The chemical problem at this site is how to grip a stretch of protein that offers backbone hydrogen-bonding groups, greasy side chains and charges side by side. Any polar group a binder covers gives up its water and needs a partner in return. The target is an AAA+ ATPase domain-containing protein from Candidatus Verstraetearchaeota, and the binder is a 124-residue nanobody. All structures and binding effects here are computed, not measured.

Target sequence: MKMPIDCIKNFIGKKVLIKGEVKSGKTKLCEEILNEMIKYFPPSKITVIDLAPSKKYFKDIILGGTMSVPNGVIYLRPSIVYAPRLEGKNKEEVLELARRNAMNIENIFKIYENNPSEILFINDITLYFHAGSFERIIELIKYPKTLICNAYEGEKLHDDKESGITIREREMLKKFEEYMDIIIKL

Starting nanobody: QVQLVESGGGLVQAGDSLTLSCAASGRTSSIKSMGWFRQHPGKEREFVASILLSGGITYYADSVKGRFTISRDDVKNMVYLQMNSLKPEDTAVYYCAASRKRILSKVGDEYDYWGQGTQVTVSS

Structure prediction before any mutation:
Amino acid sequence: MKMPIDCIKNFIGKKVLIKGEVKSGKTKLCEEILNEMIKYFPPSKITVIDLAPSKKYFKDIILGGTMSVPNGVIYLRPSIVYAPRLEGKNKEEVLELARRNAMNIENIFKIYENNPSEILFINDITLYFHAGSFERIIELIKYPKTLICNAYEGEKLHDDKESGITIREREMLKKFEEYMDIIIKL
Amino acid sequence: QVQLVESGGGLVQAGDSLTLSCAASGRTSSIKSMGWFRQHPGKEREFVASILLSGGITYYADSVKGRFTISRDDVKNMVYLQMNSLKPEDTAVYYCAASRKRILSKVGDEYDYWGQGTQVTVSS
Repeated sequence: MKMPIDCIKNFIGKKVLIKGEVKSGKTKLCEEILNEMIKYFPPSKITVIDLAPSKKYFKDIILGGTMSVPNGVIYLRPSIVYAPRLEGKNKEEVLELARRNAMNIENIFKIYENNPSEILFINDITLYFHAGSFERIIELIKYPKTLICNAYEGEKLHDDKESGITIREREMLKKFEEYMDIIIKL
Repeated sequence: QVQLVESGGGLVQAGDSLTLSCAASGRTSSIKSMGWFRQHPGKEREFVASILLSGGITYYADSVKGRFTISRDDVKNMVYLQMNSLKPEDTAVYYCAASRKRILSKVGDEYDYWGQGTQVTVSS
């Protein structure tokens, strides 16, 4: 099977966004790219910010999981990441969970910015888009020379209890795409 | 405002090679990626290959990987599909598609412009 990417070197110095539905293989593709990159770069020059939700299994939906990373890769993750549309019982709870995610994630951004790396992976940037600042994420991605990130784009996660985070997520993703050099849609 | 015209289809025998061409005309400077799709008789259109026009990064369907190669000629505004080791199951109408985004997509909805198609028939 020929990988979607013929040569990982084409991603060096670029901002790459991988998007698609739950279970489309976004996290696995990021893992494949990471495993190829460590053949050419010391793991200490690579950071993974992992924003996959802590709770993965829901009645009708299985969310993407965390990234597996090789030894020596810098791994940053909030102690908890909620899935607001799936865990919130009403509009107010959905918005509160989204706000908590944004606050917790921004703490991770600060840790990264205190000791940034040349190569940054972000697993599931979508969790920040629910309540996060567009300007804040654009500032973050100026630090690495190479960015590989993935995001949700699909129809299975749409009921937001009238909170508006689904529309916000889509609008944020559309804006974020304008800052990407390469988009891969699974 | 962009027109895509496929050529190079025809009847060949299993094991043969064939090259498809796609000529883009009109406001071609807006095009950032191109791809090939195919439609088997009685089936839905399916992804074959795609390429970024800047940088030349490619993406292939599993069914054609290793046998088909997508390539481009920036000067002529042409994209090619080299098809080797053809099989009867490759028989289809092949469509060229183009997008204004720098995107490698298996999903047809991401493509803004489509050609009319060229028939490839592979006999056993």

Numbering runs sequentially along each chain and follows no antibody scheme. Each candidate is made from the current lead, initially the starting nanobody, and compared with it.

Ser105Lys changes a residue in the binder's CDR3 loop that only grazes target Lys185. Modeling suggests that the binder loses affinity. No reliable bound arrangement emerges, though repulsion between the two lysines is a reasonable guess at the cause.

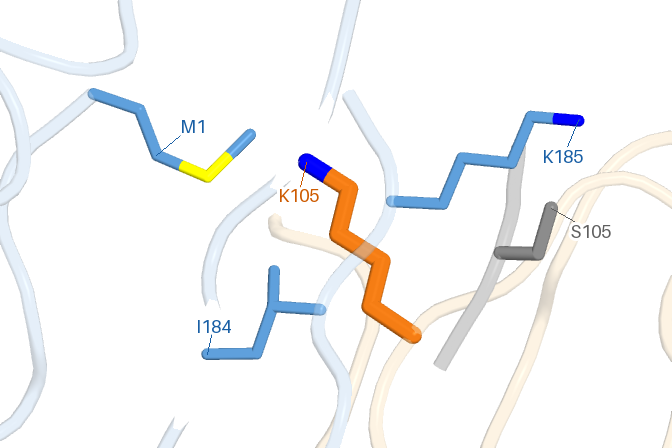
Ser105Lys near target Met1, Ile184 and Lys185, with the old side chain in gray, the new one in orange and target residues in blue. Here and below, any dashes link polar atoms that lie close in one sampled model; the text follows the consensus of the predictions, so the two can differ.

Ile103Gln, also in CDR3, replaces a side chain resting against target Ile183. The change strengthens predicted binding, and this candidate becomes the current lead. Gln103 keeps that contact, while binder Ser105 gains a hydrogen bond to the backbone of target Lys185 and binder Arg102 loses its main-chain bond to target Ile183. With target lysines nearby, an amide tip may suit this spot better than pure hydrocarbon.

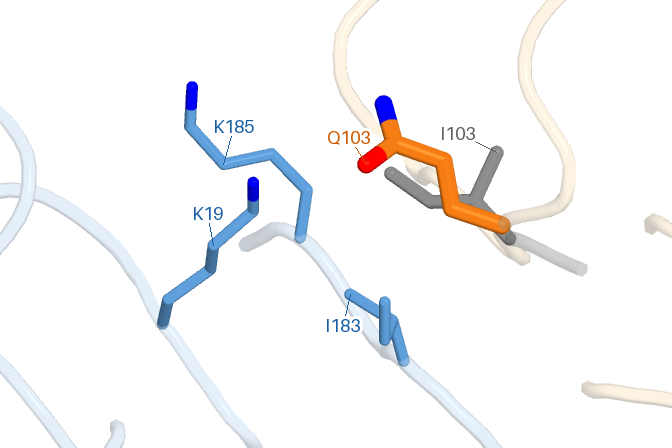
Ile103Gln beside target Lys19, Ile183 and Lys185.

Arg102Pro removes a CDR3 arginine that hydrogen-bonds to the backbone of target Met180 and Asp181. In the model, it appears to impair binding. The complex is uncertain, but proline has no hydrogen-bond donor and presumably cannot replace those interactions.

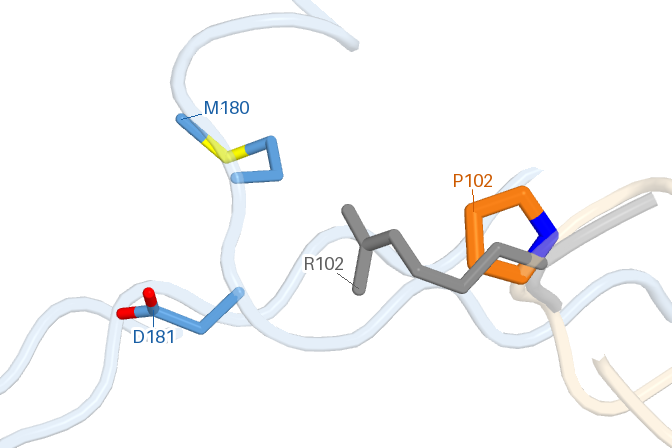
Arg102Pro beside target Met180 and Asp181.

Gln103Leu swaps the binder glutamine lying against target Ile183 for a hydrocarbon of similar size. Against the current lead, predicted binding is far weaker, with no dependable placement of the binder. Since isoleucine also trails glutamine, hydrophobic contact alone seems insufficient here.

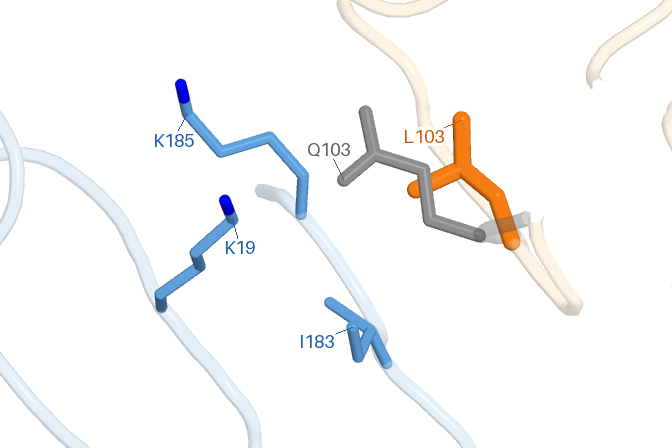
Gln103Leu with target Lys19, Ile183 and Lys185.

Glu110Gln neutralizes a CDR3 glutamate that lies against target Lys185 and forms a salt bridge with it. The calculations suggest that the binder loses affinity. Gln110 only brushes the lysine, and because the shape hardly changes, the missing charge is the likely cause.

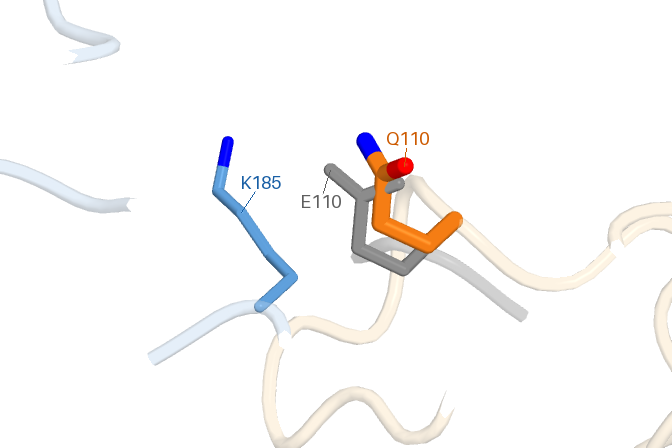
Glu110Gln next to target Lys185.

Lys106Met/Glu110Trp changes that same salt-bridging glutamate along with binder Lys106, which pairs its backbone with that of target Lys185 and touches target Leu186. The pair greatly weakens predicted binding and yields no trustworthy complex. Losing the salt bridge probably contributes, but the two changes cannot be separated.

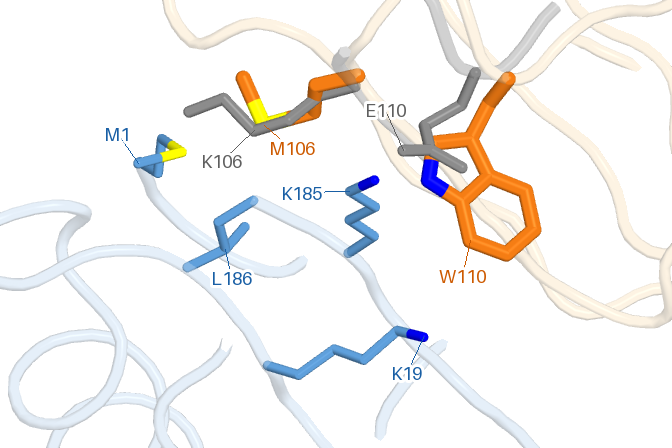
Lys106Met/Glu110Trp near target Lys19, Lys185 and Leu186.

Tyr59Lys is in CDR2, where the binder's tyrosine sits against target Ile184 and Leu186. It appears to impair modeled binding severely. The new contacts are unresolved, but a charged amine would be a poor substitute for a ring among these hydrophobic side chains.

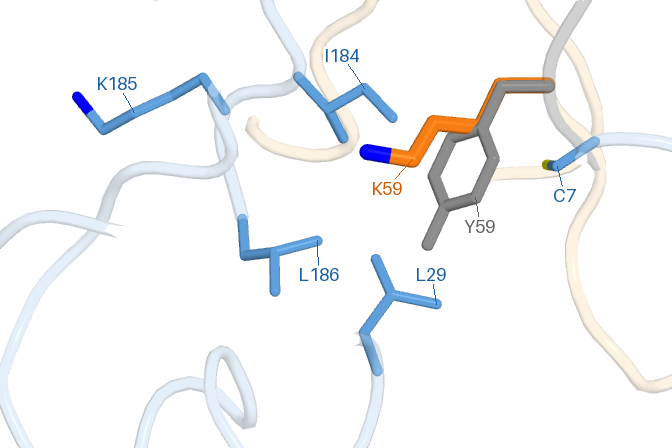
Tyr59Lys, overlaid on the current lead's pose, near target Leu29, Ile184 and Leu186.

Arg102Leu puts a branched hydrocarbon where the binder's arginine bonds to the backbone of target Met180 and Asp181. Computed binding is much weaker than the current lead's, and the binder finds no clear position. Leucine lacks proline's backbone restrictions, so their shared lack of side-chain donors looks like the common problem.

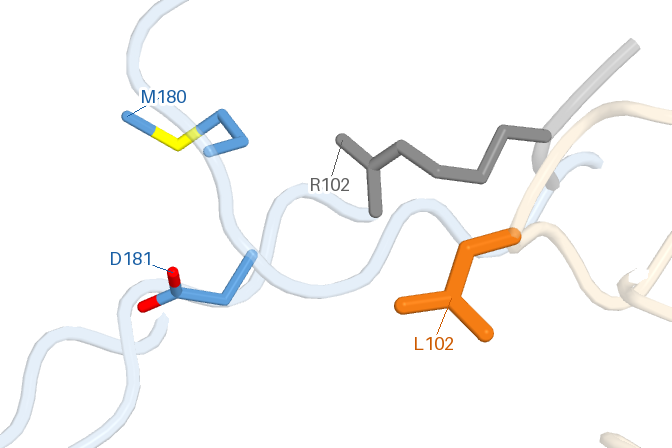
Arg102Leu with target Met180 and Asp181.

Tyr59Ser replaces the binder ring that contacts target Ile184 and Leu186 with a small polar side chain. Modeling suggests a large loss of affinity and gives no reliable geometry. Serine has a hydroxyl and no charge, so taken with the lysine result, this points to a need for the ring's size and surface.

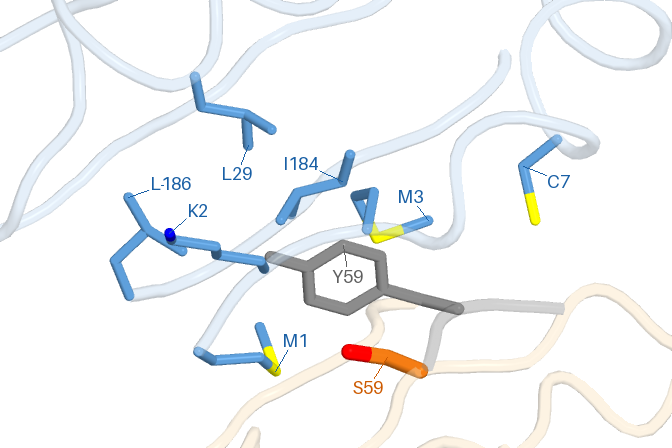
Tyr59Ser near target Cys7, Leu29, Ile184 and Leu186.

Arg102Thr/Leu104Gln changes the arginine bonded to target Met180 and Asp181 together with binder Leu104, which touches target Ile184 and pairs, backbone to backbone, with target Ile183 and Lys185. The combination sharply weakens predicted binding, leaving the interface undefined. Threonine is probably too short to stand in for arginine, and the effect of Gln104 alone is unknown.

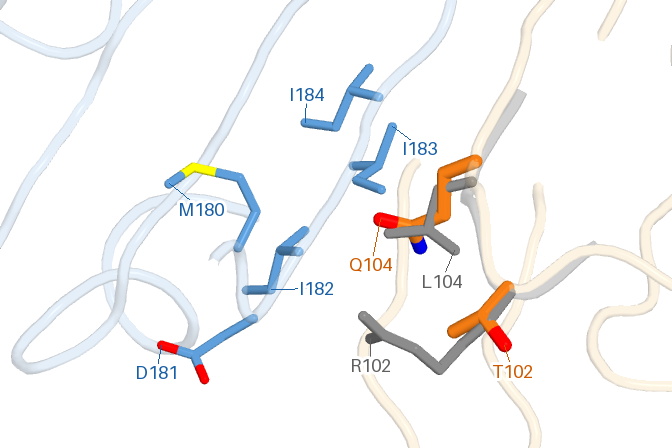
Arg102Thr/Leu104Gln, overlaid on the current lead's pose, along target Met180 through Ile184.

Leu52Tyr alters a CDR2 residue that has no consistent target contact in the current lead. It appears to improve modeled binding and is carried forward with Gln103. Tyr52 lies against target Ile182 and hydrogen-bonds to the backbone of target Ile183, so its longer reach and hydroxyl plausibly explain the gain. Elsewhere, binder Arg102 adds a bond to the backbone of target Glu177 and binder Gln103 adds one to target Lys19, while binder Ser105 loses its bond to target Lys185.

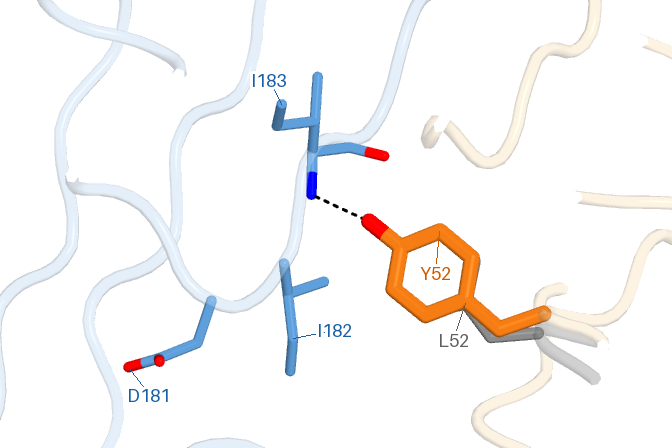
Leu52Tyr beside target Asp181, Ile182 and Ile183.

Arg102Ile/Lys106Met replaces the binder arginine, now bonded to the backbone of target Glu177, Met180 and Asp181, and the binder lysine that runs alongside target Lys185 and Leu186. Relative to the current lead, expected binding is far weaker, and no convincing complex forms. The other substitutions at 102 make the arginine's loss a sufficient explanation, though Met106 could add to it.

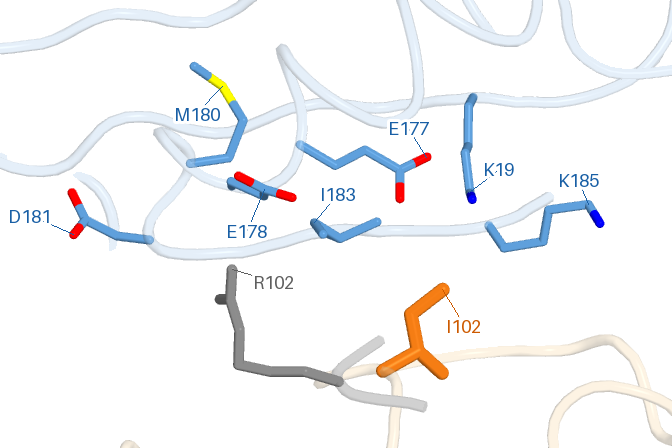
The Arg102Ile change near target Glu177, Met180 and Asp181.

Ser105Glu/Glu110Asp changes two binder neighbors of target Lys185. The serine touches it, and the glutamate forms the salt bridge while sitting close to the like-charged target Glu153. Modeling suggests that the binder loses a great deal of affinity. Without a dependable structure the cause is open: aspartate may be too short for the bridge, or the added acid may be repelled by Glu153.

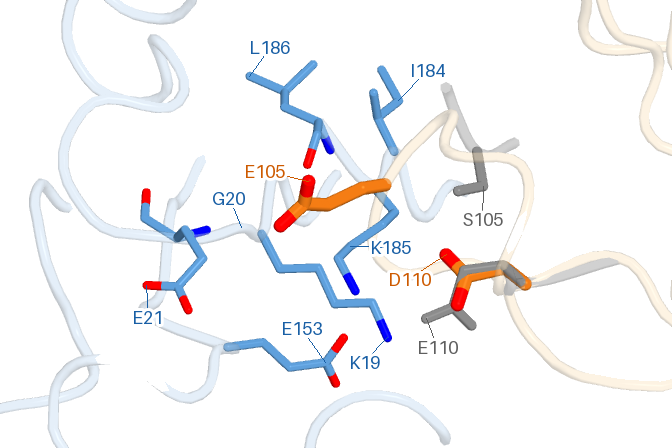
Ser105Glu/Glu110Asp, overlaid on the current lead's pose, near target Glu21, Glu153 and Lys185.

Thr58Phe puts a ring at a CDR2 position with no lasting target contact. The change weakens predicted binding. Phe58 does reach target Cys7, so the contacts do not explain the loss.

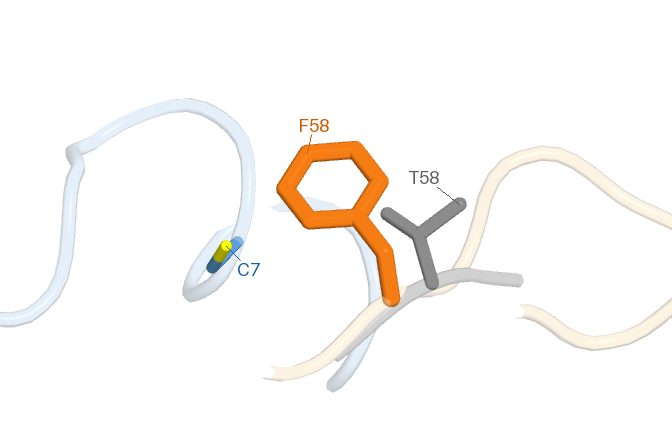
Thr58Phe next to target Cys7.

Gln103Gly removes the binder side chain that hydrogen-bonds to target Lys19 and leans on target Ile183. It appears to impair computed binding heavily, and the bound arrangement becomes uncertain. Glycine can supply neither side-chain interaction and may also loosen the loop.

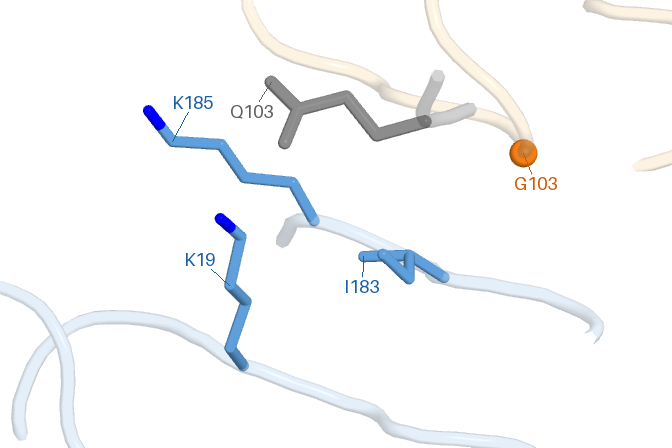
Gln103Gly with target Lys19, Ile183 and Lys185.

Tyr52Met substitutes a flexible thioether for the binder tyrosine that contacts target Ile182 and bonds to the backbone of target Ile183. Compared with the current lead, predicted binding is weaker. Met52 makes no persistent contact, although binder Ser105 regains its bond to the backbone of target Lys185. Methionine thus resembles leucine here, which supports a role for the ring, its hydroxyl or both.

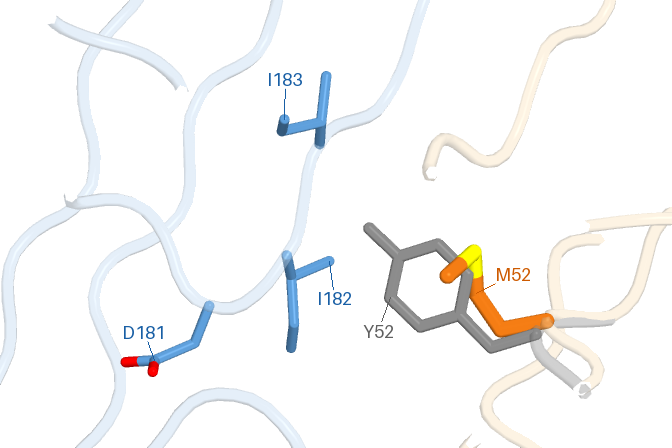
Tyr52Met beside target Asp181, Ile182 and Ile183.

Ile57Asn/Gln103Trp changes a CDR2 isoleucine touching target Asn10 and Ile182, plus the glutamine that engages target Lys19 and Ile183. The calculations suggest a steep loss of affinity, with no settled binding mode. Tryptophan is bulky and lacks glutamine's acceptor oxygen, which may be the trouble, but Asn57 could share the blame.

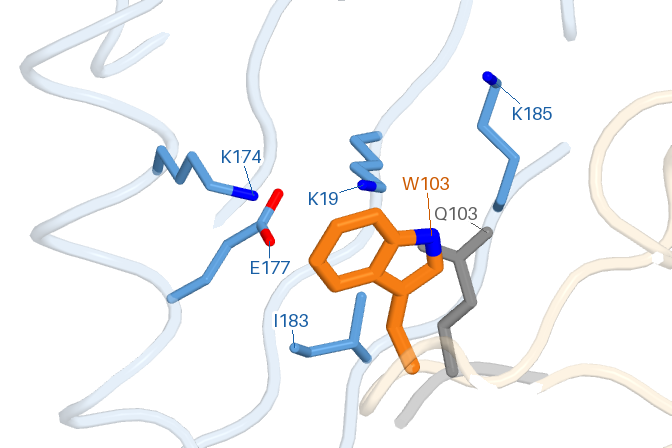
The Gln103Trp change, overlaid on the current lead's pose, near target Lys19, Glu177 and Ile183.

Ile57Ser/Thr58Phe shrinks the binder isoleucine touching target Asn10 and Ile182 and enlarges the adjacent threonine, which has no regular partner. The pair strengthens predicted binding and is kept. Ser57 still contacts Ile182, while Phe58 rests against Asn10 and hydrogen-bonds to it through the binder's backbone. Since Thr58Phe alone is unfavorable, the smaller neighbor may let this segment settle differently. Ser57 is never tested without Phe58, so the gain belongs to the pair.

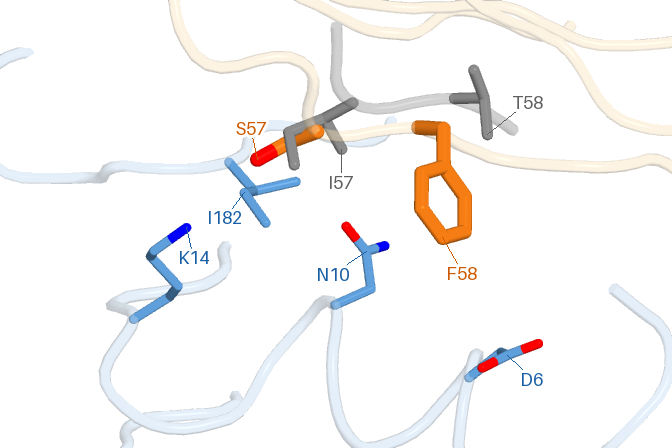
Ile57Ser/Thr58Phe near target Asp6, Asn10, Lys14 and Ile182.

The best design overall is Leu52Tyr/Ile57Ser/Thr58Phe/Ile103Gln. It is predicted to bind far better than the starting nanobody, and its interface is modeled with confidence.

Final sequence: QVQLVESGGGLVQAGDSLTLSCAASGRTSSIKSMGWFRQHPGKEREFVASIYLSGGSFYYADSVKGRFTISRDDVKNMVYLQMNSLKPEDTAVYYCAASRKRQLSKVGDEYDYWGQGTQVTVSS

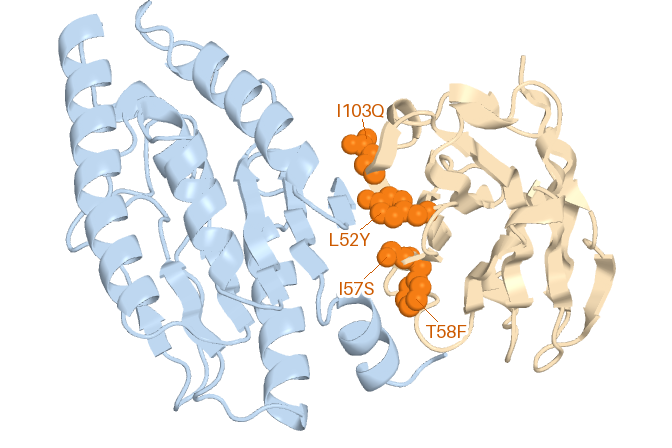
The whole final complex, with the target in pale blue, the binder in pale orange and the side chains that differ from the start as orange spheres.

For this target, the predictions favor a CDR3 that pairs with the strand at target Ile183 and Lys185 through the backbones of binder Leu104 and Lys106, whose side-chain preferences remain unresolved. Around that pairing, they favor specific polar partners on the binder: Arg102 donating hydrogen bonds to the backbone of target Glu177, Met180 and Asp181, Gln103 covering target Ile183 while reaching target Lys19, and a negatively charged Glu110 facing target Lys185.

In CDR2 they favor aromatics, with Tyr52 against target Ile182 and bonded to the adjoining backbone, and Tyr59 on the hydrophobic patch of target Leu29, Ile184 and Leu186. Phe58 is favored by target Asn10 when the small Ser57 accompanies it. On the same computed evidence, avoid giving up the binder's arginine at 102, using a hydrocarbon or glycine at 103, placing lysine at 105, neutralizing 110, removing the rings at 52 or 59, or putting Phe58 next to Ile57.